Biochemist: The target is a Rieske domain-containing protein from an unclassified Alkalinema, and the binder is a nanobody.

Target sequence: MKRRNFLQWFGLGGLMVNLPTGLVAMLSGCKASVAEGFRKVGSIAELDEKGFFFQEYFTANPLLVVRQPKTPNTLTAVDPICTHQGCVVNWQKEKGAFVCPCHGAVFSPEGKVLQGPADRDLPTYPVELRGQEIWVSSR

Starting nanobody: QVQLQESGGGLVQAGGSLRLSCVASGRIDSINELVWFRQAPGKERKFVAAIFRRRPSYAESVKGRFTISRDNAKNTVHLQMNSLKPEDTAVYYCHSFDFKTGEDYWGKGTQVTVSS

Predicted structure:
């Protein structure tokens, strides 16, 4: 696996001359092959006013963005659909955690399961704070 | 600015049925999840059922007996409670969290009493 992936990476990334016609305008697409383009979803002022930023329709699912309590300049963007039975988790600032109101599952500021009954982490999105703007990739 | 109002509670014998309703009014355009909780005397409030858009979730103790459903045209969520047991006796509250404002909204509750 490791050697096969390595050869695929060098074979594709090192020779830009083999790009298909549909990718001619998207040479930057090769550089961004791991993540789709970021888009602005909102402002940090909104997040700081409420303690979280929420967008109901980011993909098929909502987007919930918070500051990490221990490293506040770092944001976490999650899909807040609880991995147990699909209730929407909320951010509880006092606990520094995402908490599912239905069965009490708890997730860390990074979306990692801390307390069941959920047994899978919340999906995350790449997120950046660019000035006062929150930018998130939908993948 | 959202008001929630429950109705449909009452006294029923074990094995009977009740249908609760929660009507949302006011600025409801950001309400996509509604949760039923219940609280028996002297006990903590407990989750019963939730609906997010059209996706239901249930407490294990009510699965197969209770059904939550949504009527978006009337801004109403229903809880059909079948095969009721004395353990279901409680005040039932509907709740919604408004993600646009960060505010919780609670109804005043409706009493359900299940006699043996």
């Amino acid at each position: 696996m490791k050697r096969r992936n390595f050869l695929q990476w060098f074979g594709l990334g090192g020779l830009m001359v083999n790009l298909p016609t549909g990718l001619v305008a998207m040479l930057s697409g090769c550089k961004a092959s791991v993540a789709e383009g970021f888009r602005k979803v909102g402002s940090i002022a909104e997040l700081d006013e409420k303690g979280f930023f929420f967008q109901e329709y980011f993909t098929a699912n909502p987007l919930l963005v918070v500051r990490q309590p221990k490293t506040p300049n770092t944001l976490t963007a999650v899909d807040p659909i609880c991995t147990h039975q699909g209730c929407v988790v909320n951010w509880q600032k006092e606990k520094g955690a995402f908490v599912c109101p239905c069965h009490g599952a708890v997730f860390s500021p990074e979306g990692k399961v801390l307390q069941g009954p959920a047994d899978r982490d919340l999906p995350t999105y790449p997120v950046e704070l660019r000035g006062q703007e929150i930018w998130v990739s939908s993948r | 600015q959202v008001q929630l109002q429950e109705s449909g509670g009452g006294l029923v014998q074990a094995g009977g049925s009740l249908r609760l309703s929660c009507v949302a009014s006011g600025r409801i355009d950001s309400i996509n999840e509604l949760v039923w909780f219940r609280q028996a005397p002297g006990k903590e409030r407990k989750f019963v059922a939730a609906i997010f858009r059209r996706r239901p979730s249930y407490a294990e103790s009510v699965k197969g007996r209770f059904t939550i459903s949504r009527d978006n045209a009337k801004n109403t969520v229903h809880l059909q409670m079948n095969s009721l047991k004395p353990e279901d006796t409680a005040v039932y509250y509907c709740h919604s969290f408004d993600f646009k404002t960060g505010e919780d909204y609670w109804g005043k509750g409706t009493q359900v009493t299940v006699s043996s």

Where do they meet?

Structural biologist: Mostly on target loops, spanning F52 to P62, I81 to V89 and P101 to H103, with F54 and N90 on strands and K50 on a helix. Numbering is sequential along each chain. Every structure and binding outcome here is computed rather than measured.

Biochemist: Each step starts from the best design so far, the parent. Are the swaps E33I and R53P bad news for binding?

Structural biologist: Yes, predicted binding suffers, so the parent stays. In CDR1, E33 hydrogen-bonds to the target's V88 backbone, while isoleucine only packs against V88 and F54. In CDR2, proline still touches target Y57 but loses arginine's bonds to the E56 and A60 backbones. Either loss could matter.

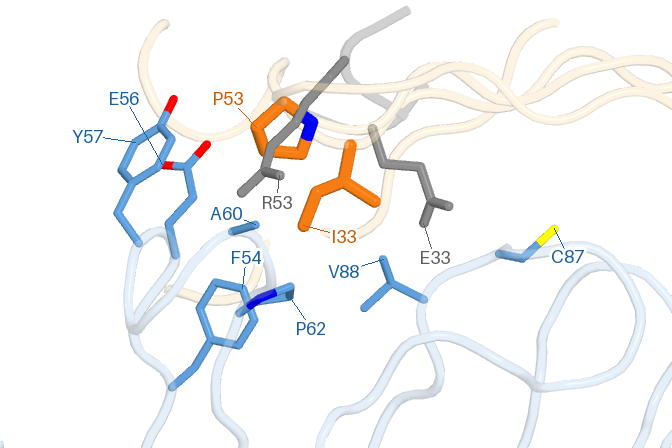
R53P and E33I near target F54, E56, Y57 and V88, with old side chains gray, new ones orange and target residues blue. Each close-up shows one of several predicted models, with close polar atoms joined by dashes; the text goes by what most predictions agree on, which may be fewer bonds.

Biochemist: Is the variant with R55L and T101W predicted to be the better binder?

Structural biologist: No, it is predicted comparable, and neither swap is kept. CDR2 position 55 only grazes target G86 either way. In CDR3, T101 brushes target K50, and tryptophan finds no lasting partner.

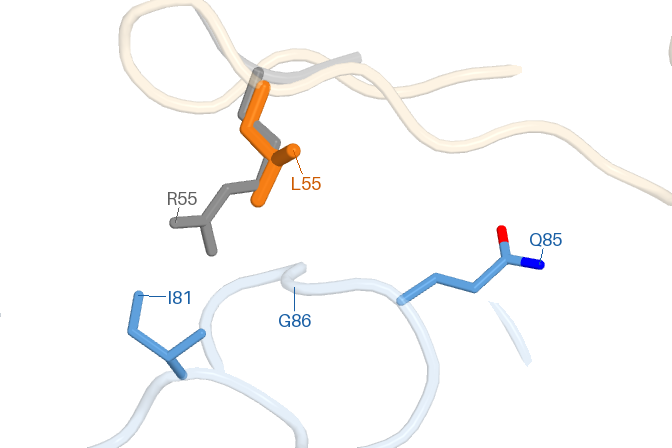
R55L beside target I81, Q85 and G86.

Biochemist: Do V35I and R53M yield a better or a worse binder?

Structural biologist: A better one, by prediction, and this becomes the parent. In CDR1, the longer isoleucine reaches target P101 and C102, where valine has no stable contact. Methionine lies against target E56 and Y57, without arginine's backbone bonds. Added packing may outweigh that loss, but neither swap can take sole credit.

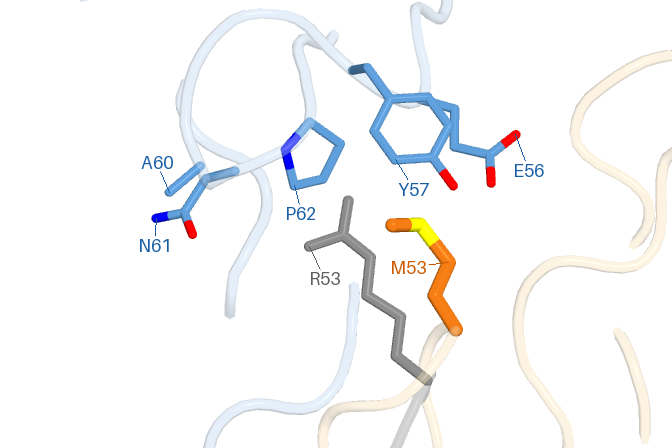
R53M beside target E56, Y57 and A60.

Biochemist: Is the binder swap F52V bad news?

Structural biologist: Yes, modelled binding drops, so phenylalanine stays. Its ring in CDR2 spans target F54, P62 and V88, while valine reaches only V88. Binder E33 also loses its hold on target V88. This hydrophobic patch seems to need a large side chain.

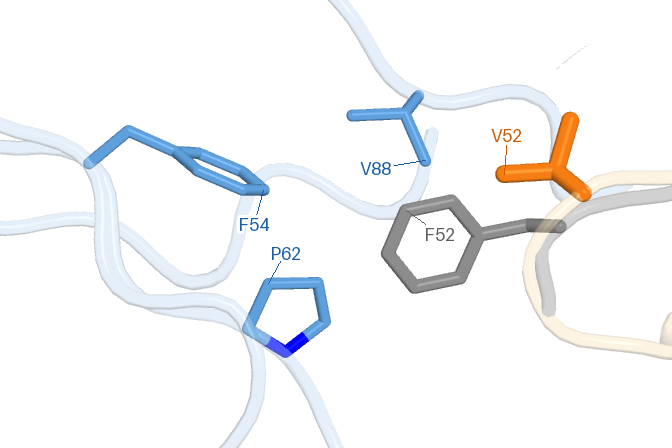
Binder F52V beside target F54, P62 and V88.

Biochemist: Are Y58S and F97T together predicted to bind better?

Structural biologist: No, predicted worse, and both are dropped. CDR2 position 58 skims target Q85 before and after. In CDR3, threonine gives up F97's contact with target N90, and binder F99 loses N90 too. That points toward position 97, though the step cannot separate the two.

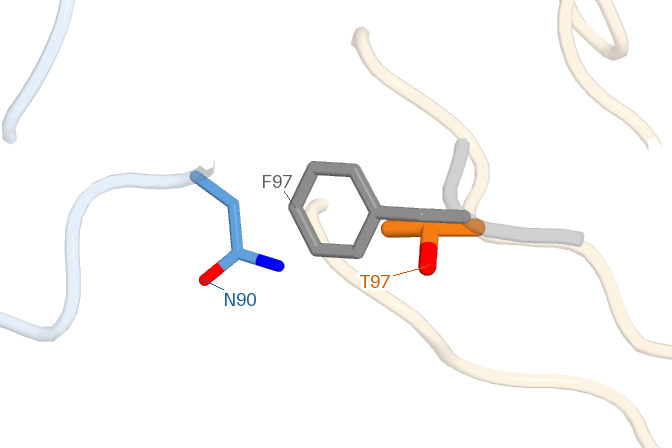
F97T beside target N90.

Biochemist: Does E33Q turn this into a better or a worse binder?

Structural biologist: A better predicted binder, and the new parent. Glutamine keeps the backbone bond and packing at target V88, while a little packing disappears elsewhere, so contacts don't explain the gain. Perhaps a neutral amide is easier to bury than a charge.

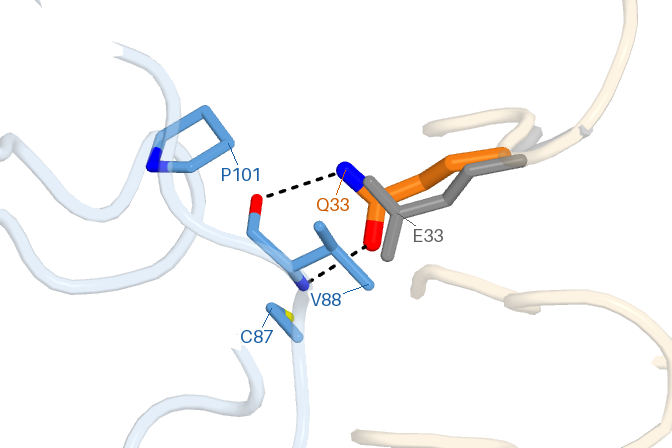
E33Q beside target C87, V88 and P101.

Biochemist: Is S57K bad news for binding?

Structural biologist: No, good news: predicted binding rises, and lysine is kept. This CDR2 position trades serine's bond to the target's Q85 backbone for packing against G86. Binder I35 regains target C102, and binder F52 regains target F54, so the benefit may lie in how the wider interface settles.

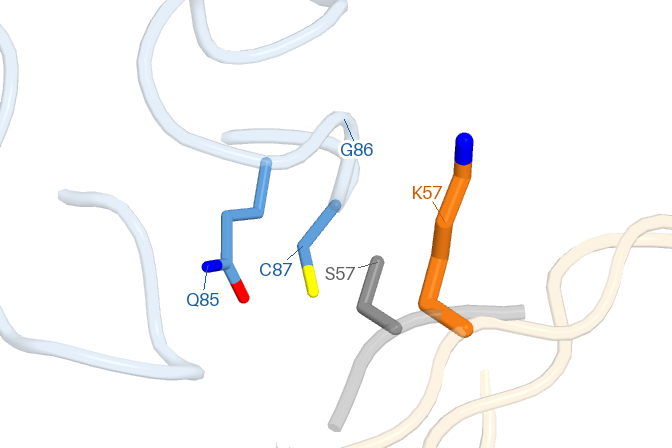
S57K beside target Q85, G86 and C87.

Biochemist: Is the F97K variant predicted to be the better binder?

Structural biologist: No, predicted far worse, so the parent stands. Lysine still touches target N90 but loses target F52. Binder F99 comes away from both, and the backbone bond to target K50 passes from it to binder K100. A positive charge here may unsettle CDR3.

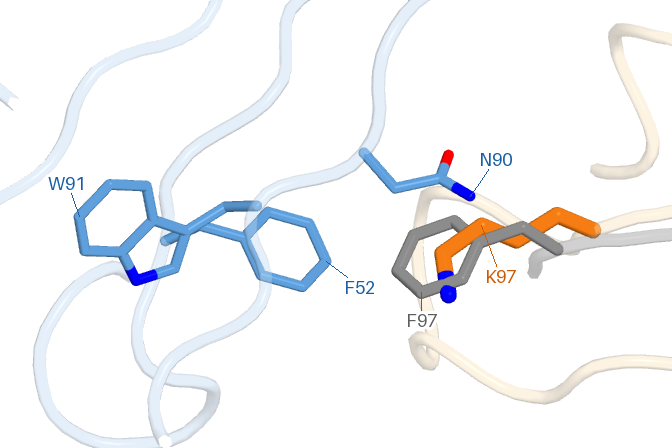
F97K beside target F52, N90 and W91.

Biochemist: Does N32Y turn the parent into a better or a worse binder?

Structural biologist: Neither; the prediction stays comparable, and the swap is left behind. Tyrosine preserves this CDR1 position's hydrogen bond to target E56 and adds packing against F54 and E56. Binder F99 loses target V88, however, which may cancel the gain.

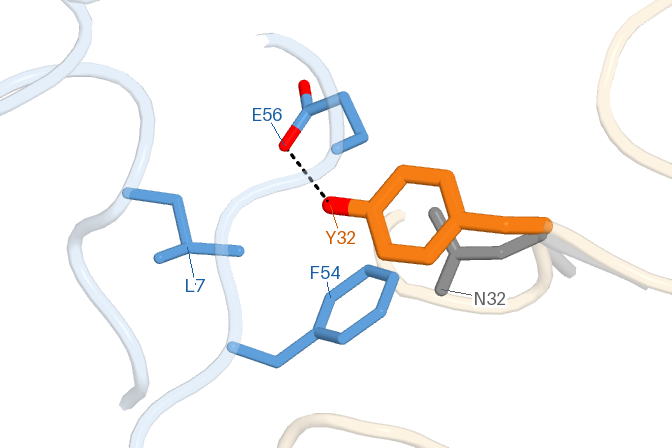
N32Y near target F54 and E56, with the old binder laid onto the new pose.

Biochemist: Is F99G bad news?

Structural biologist: Yes, predicted binding suffers badly, and the parent stays. In CDR3, F99 rests against target F52, F54, V88 and N90, and its backbone bonds to K50. Glycine retains only a faint touch on target F52, and may also loosen the loop.

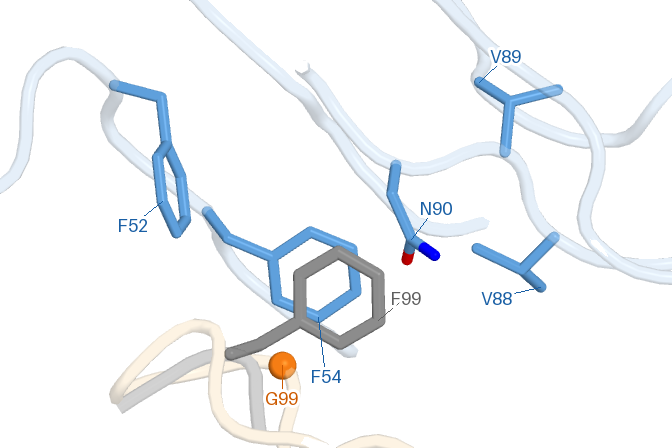
F99G beside target F52, F54, V88 and N90.

Biochemist: Is F99A predicted to bind better than the parent?

Structural biologist: No, predicted far worse, so F99 remains. Alanine reaches only target F54, and binder N32, I35 and F97 lose contacts too. Since alanine is less flexible than glycine, the missing ring is the likelier cause in both steps.

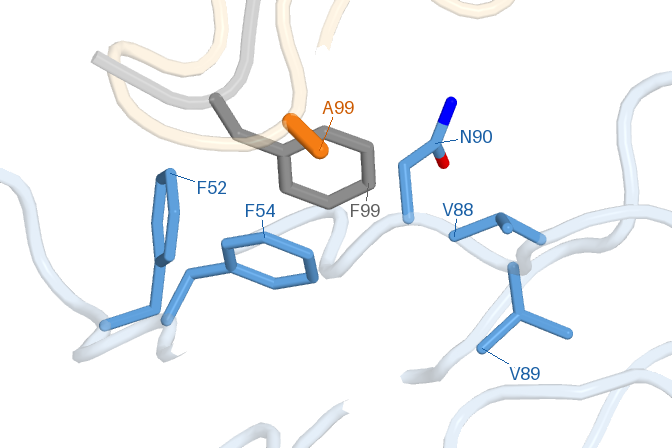
F99A beside target F52, F54, V88 and N90.

Biochemist: Does K57H give a better or a worse binder?

Structural biologist: A worse one, as modelled, so lysine stays. Histidine keeps the packing on target G86 and adds bonds to the Q85 and G86 backbones. The contacts don't account for the drop; extra hydrogen bonds are no guarantee of improvement.

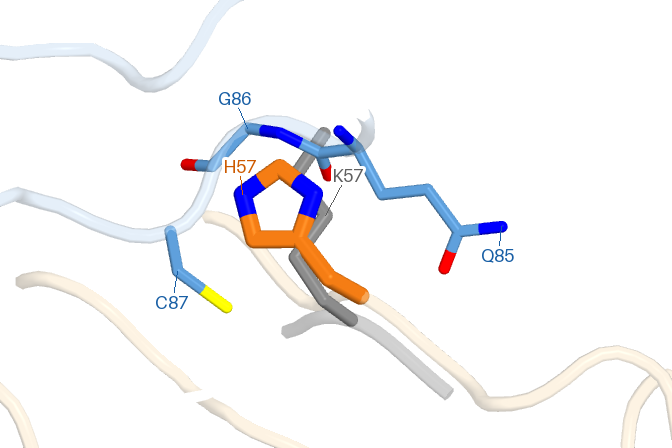
K57H beside target Q85, G86 and C87.

Biochemist: Are M53R and F97D bad news for binding?

Structural biologist: No, predicted binding improves, and both enter the parent. Arginine restores the bonds to the target's E56 and A60 backbones. Aspartate replaces ring packing on target F52 and N90 with a hydrogen bond to N90, a plausible partner for a carboxylate. In CDR1, S30 takes over N32's bond to target E56, and I31 meets target F54. Either swap, or both, could be responsible.

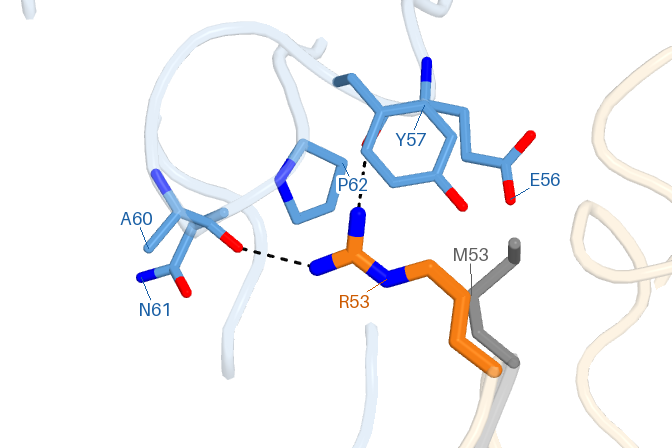
M53R beside target E56, Y57 and A60.

Biochemist: Is the variant with K57T and D97F predicted to be better?

Structural biologist: No, predicted worse, and neither is kept. Threonine bonds to the target's Q85 backbone but leaves G86. Phenylalanine recovers target F52 at the cost of the N90 hydrogen bond, and binder S30 and I31 lose their new contacts. The blame can't be divided.

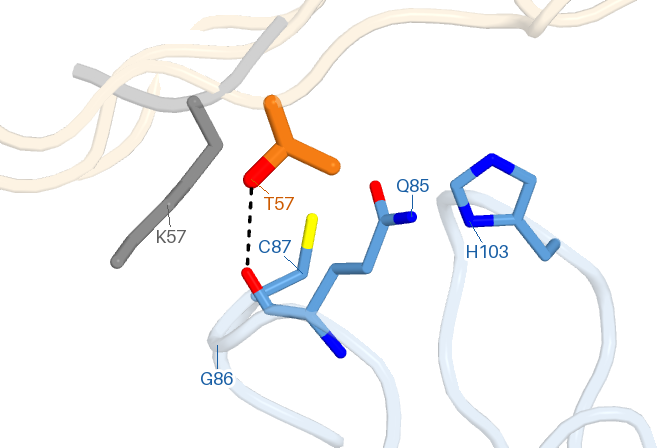
K57T beside target Q85, G86 and C87.

Biochemist: Do R55L and D97W produce a better or a worse binder?

Structural biologist: A far worse one, by prediction, so the parent holds. Here R55 bonds to target N61 and the A60 backbone, and leucine loses both. Tryptophan lies against target F52 and N90 without aspartate's hydrogen bond. R55L looks harmless in its earlier pairing, but it may cost more now that arginine has partners.

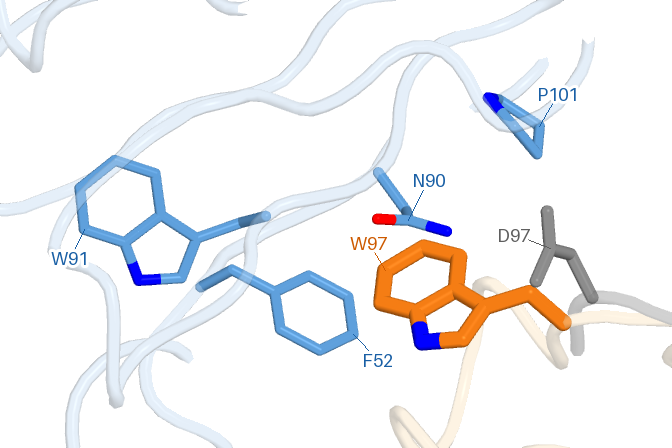
D97W beside target F52, N90 and W91.

Biochemist: Which design comes out best overall?

Structural biologist: The one carrying E33Q, V35I, S57K and F97D, with position 53 back to arginine. It is predicted to bind far better than the start, with a confidently modelled interface.

Final sequence: QVQLQESGGGLVQAGGSLRLSCVASGRIDSINQLIWFRQAPGKERKFVAAIFRRRPKYAESVKGRFTISRDNAKNTVHLQMNSLKPEDTAVYYCHSDDFKTGEDYWGKGTQVTVSS

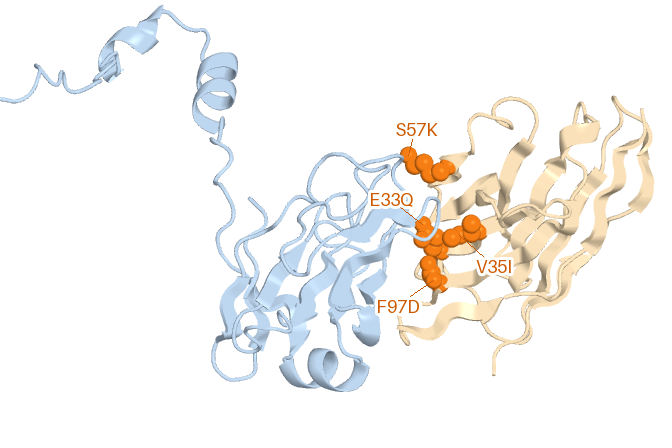
The whole final complex, with the target pale blue, the binder pale orange and side chains that differ from the start as orange spheres.

Biochemist: What does this target want from a binder?

Structural biologist: The predictions favor large aromatic side chains at binder positions 52 and 99, covering target F54 and V88. Beside them, binder I35 meets target P101, and framework F47 covers target C87, C102 and H103.

Around that core, they favor neutral glutamine at 33, bonded to the target's V88 backbone, and lysine at 57, lying along target G86 and C87. Less certainly, because the swaps come in pairs, they favor arginines at 53 and 55 for the target's E56 to N61 loop, and aspartate at 97 for target N90.

They argue against shrinking binder F52 or F99, and against lysine at 97 or histidine at 57. Extra aromatic bulk at 32 or 101 shows no predicted benefit.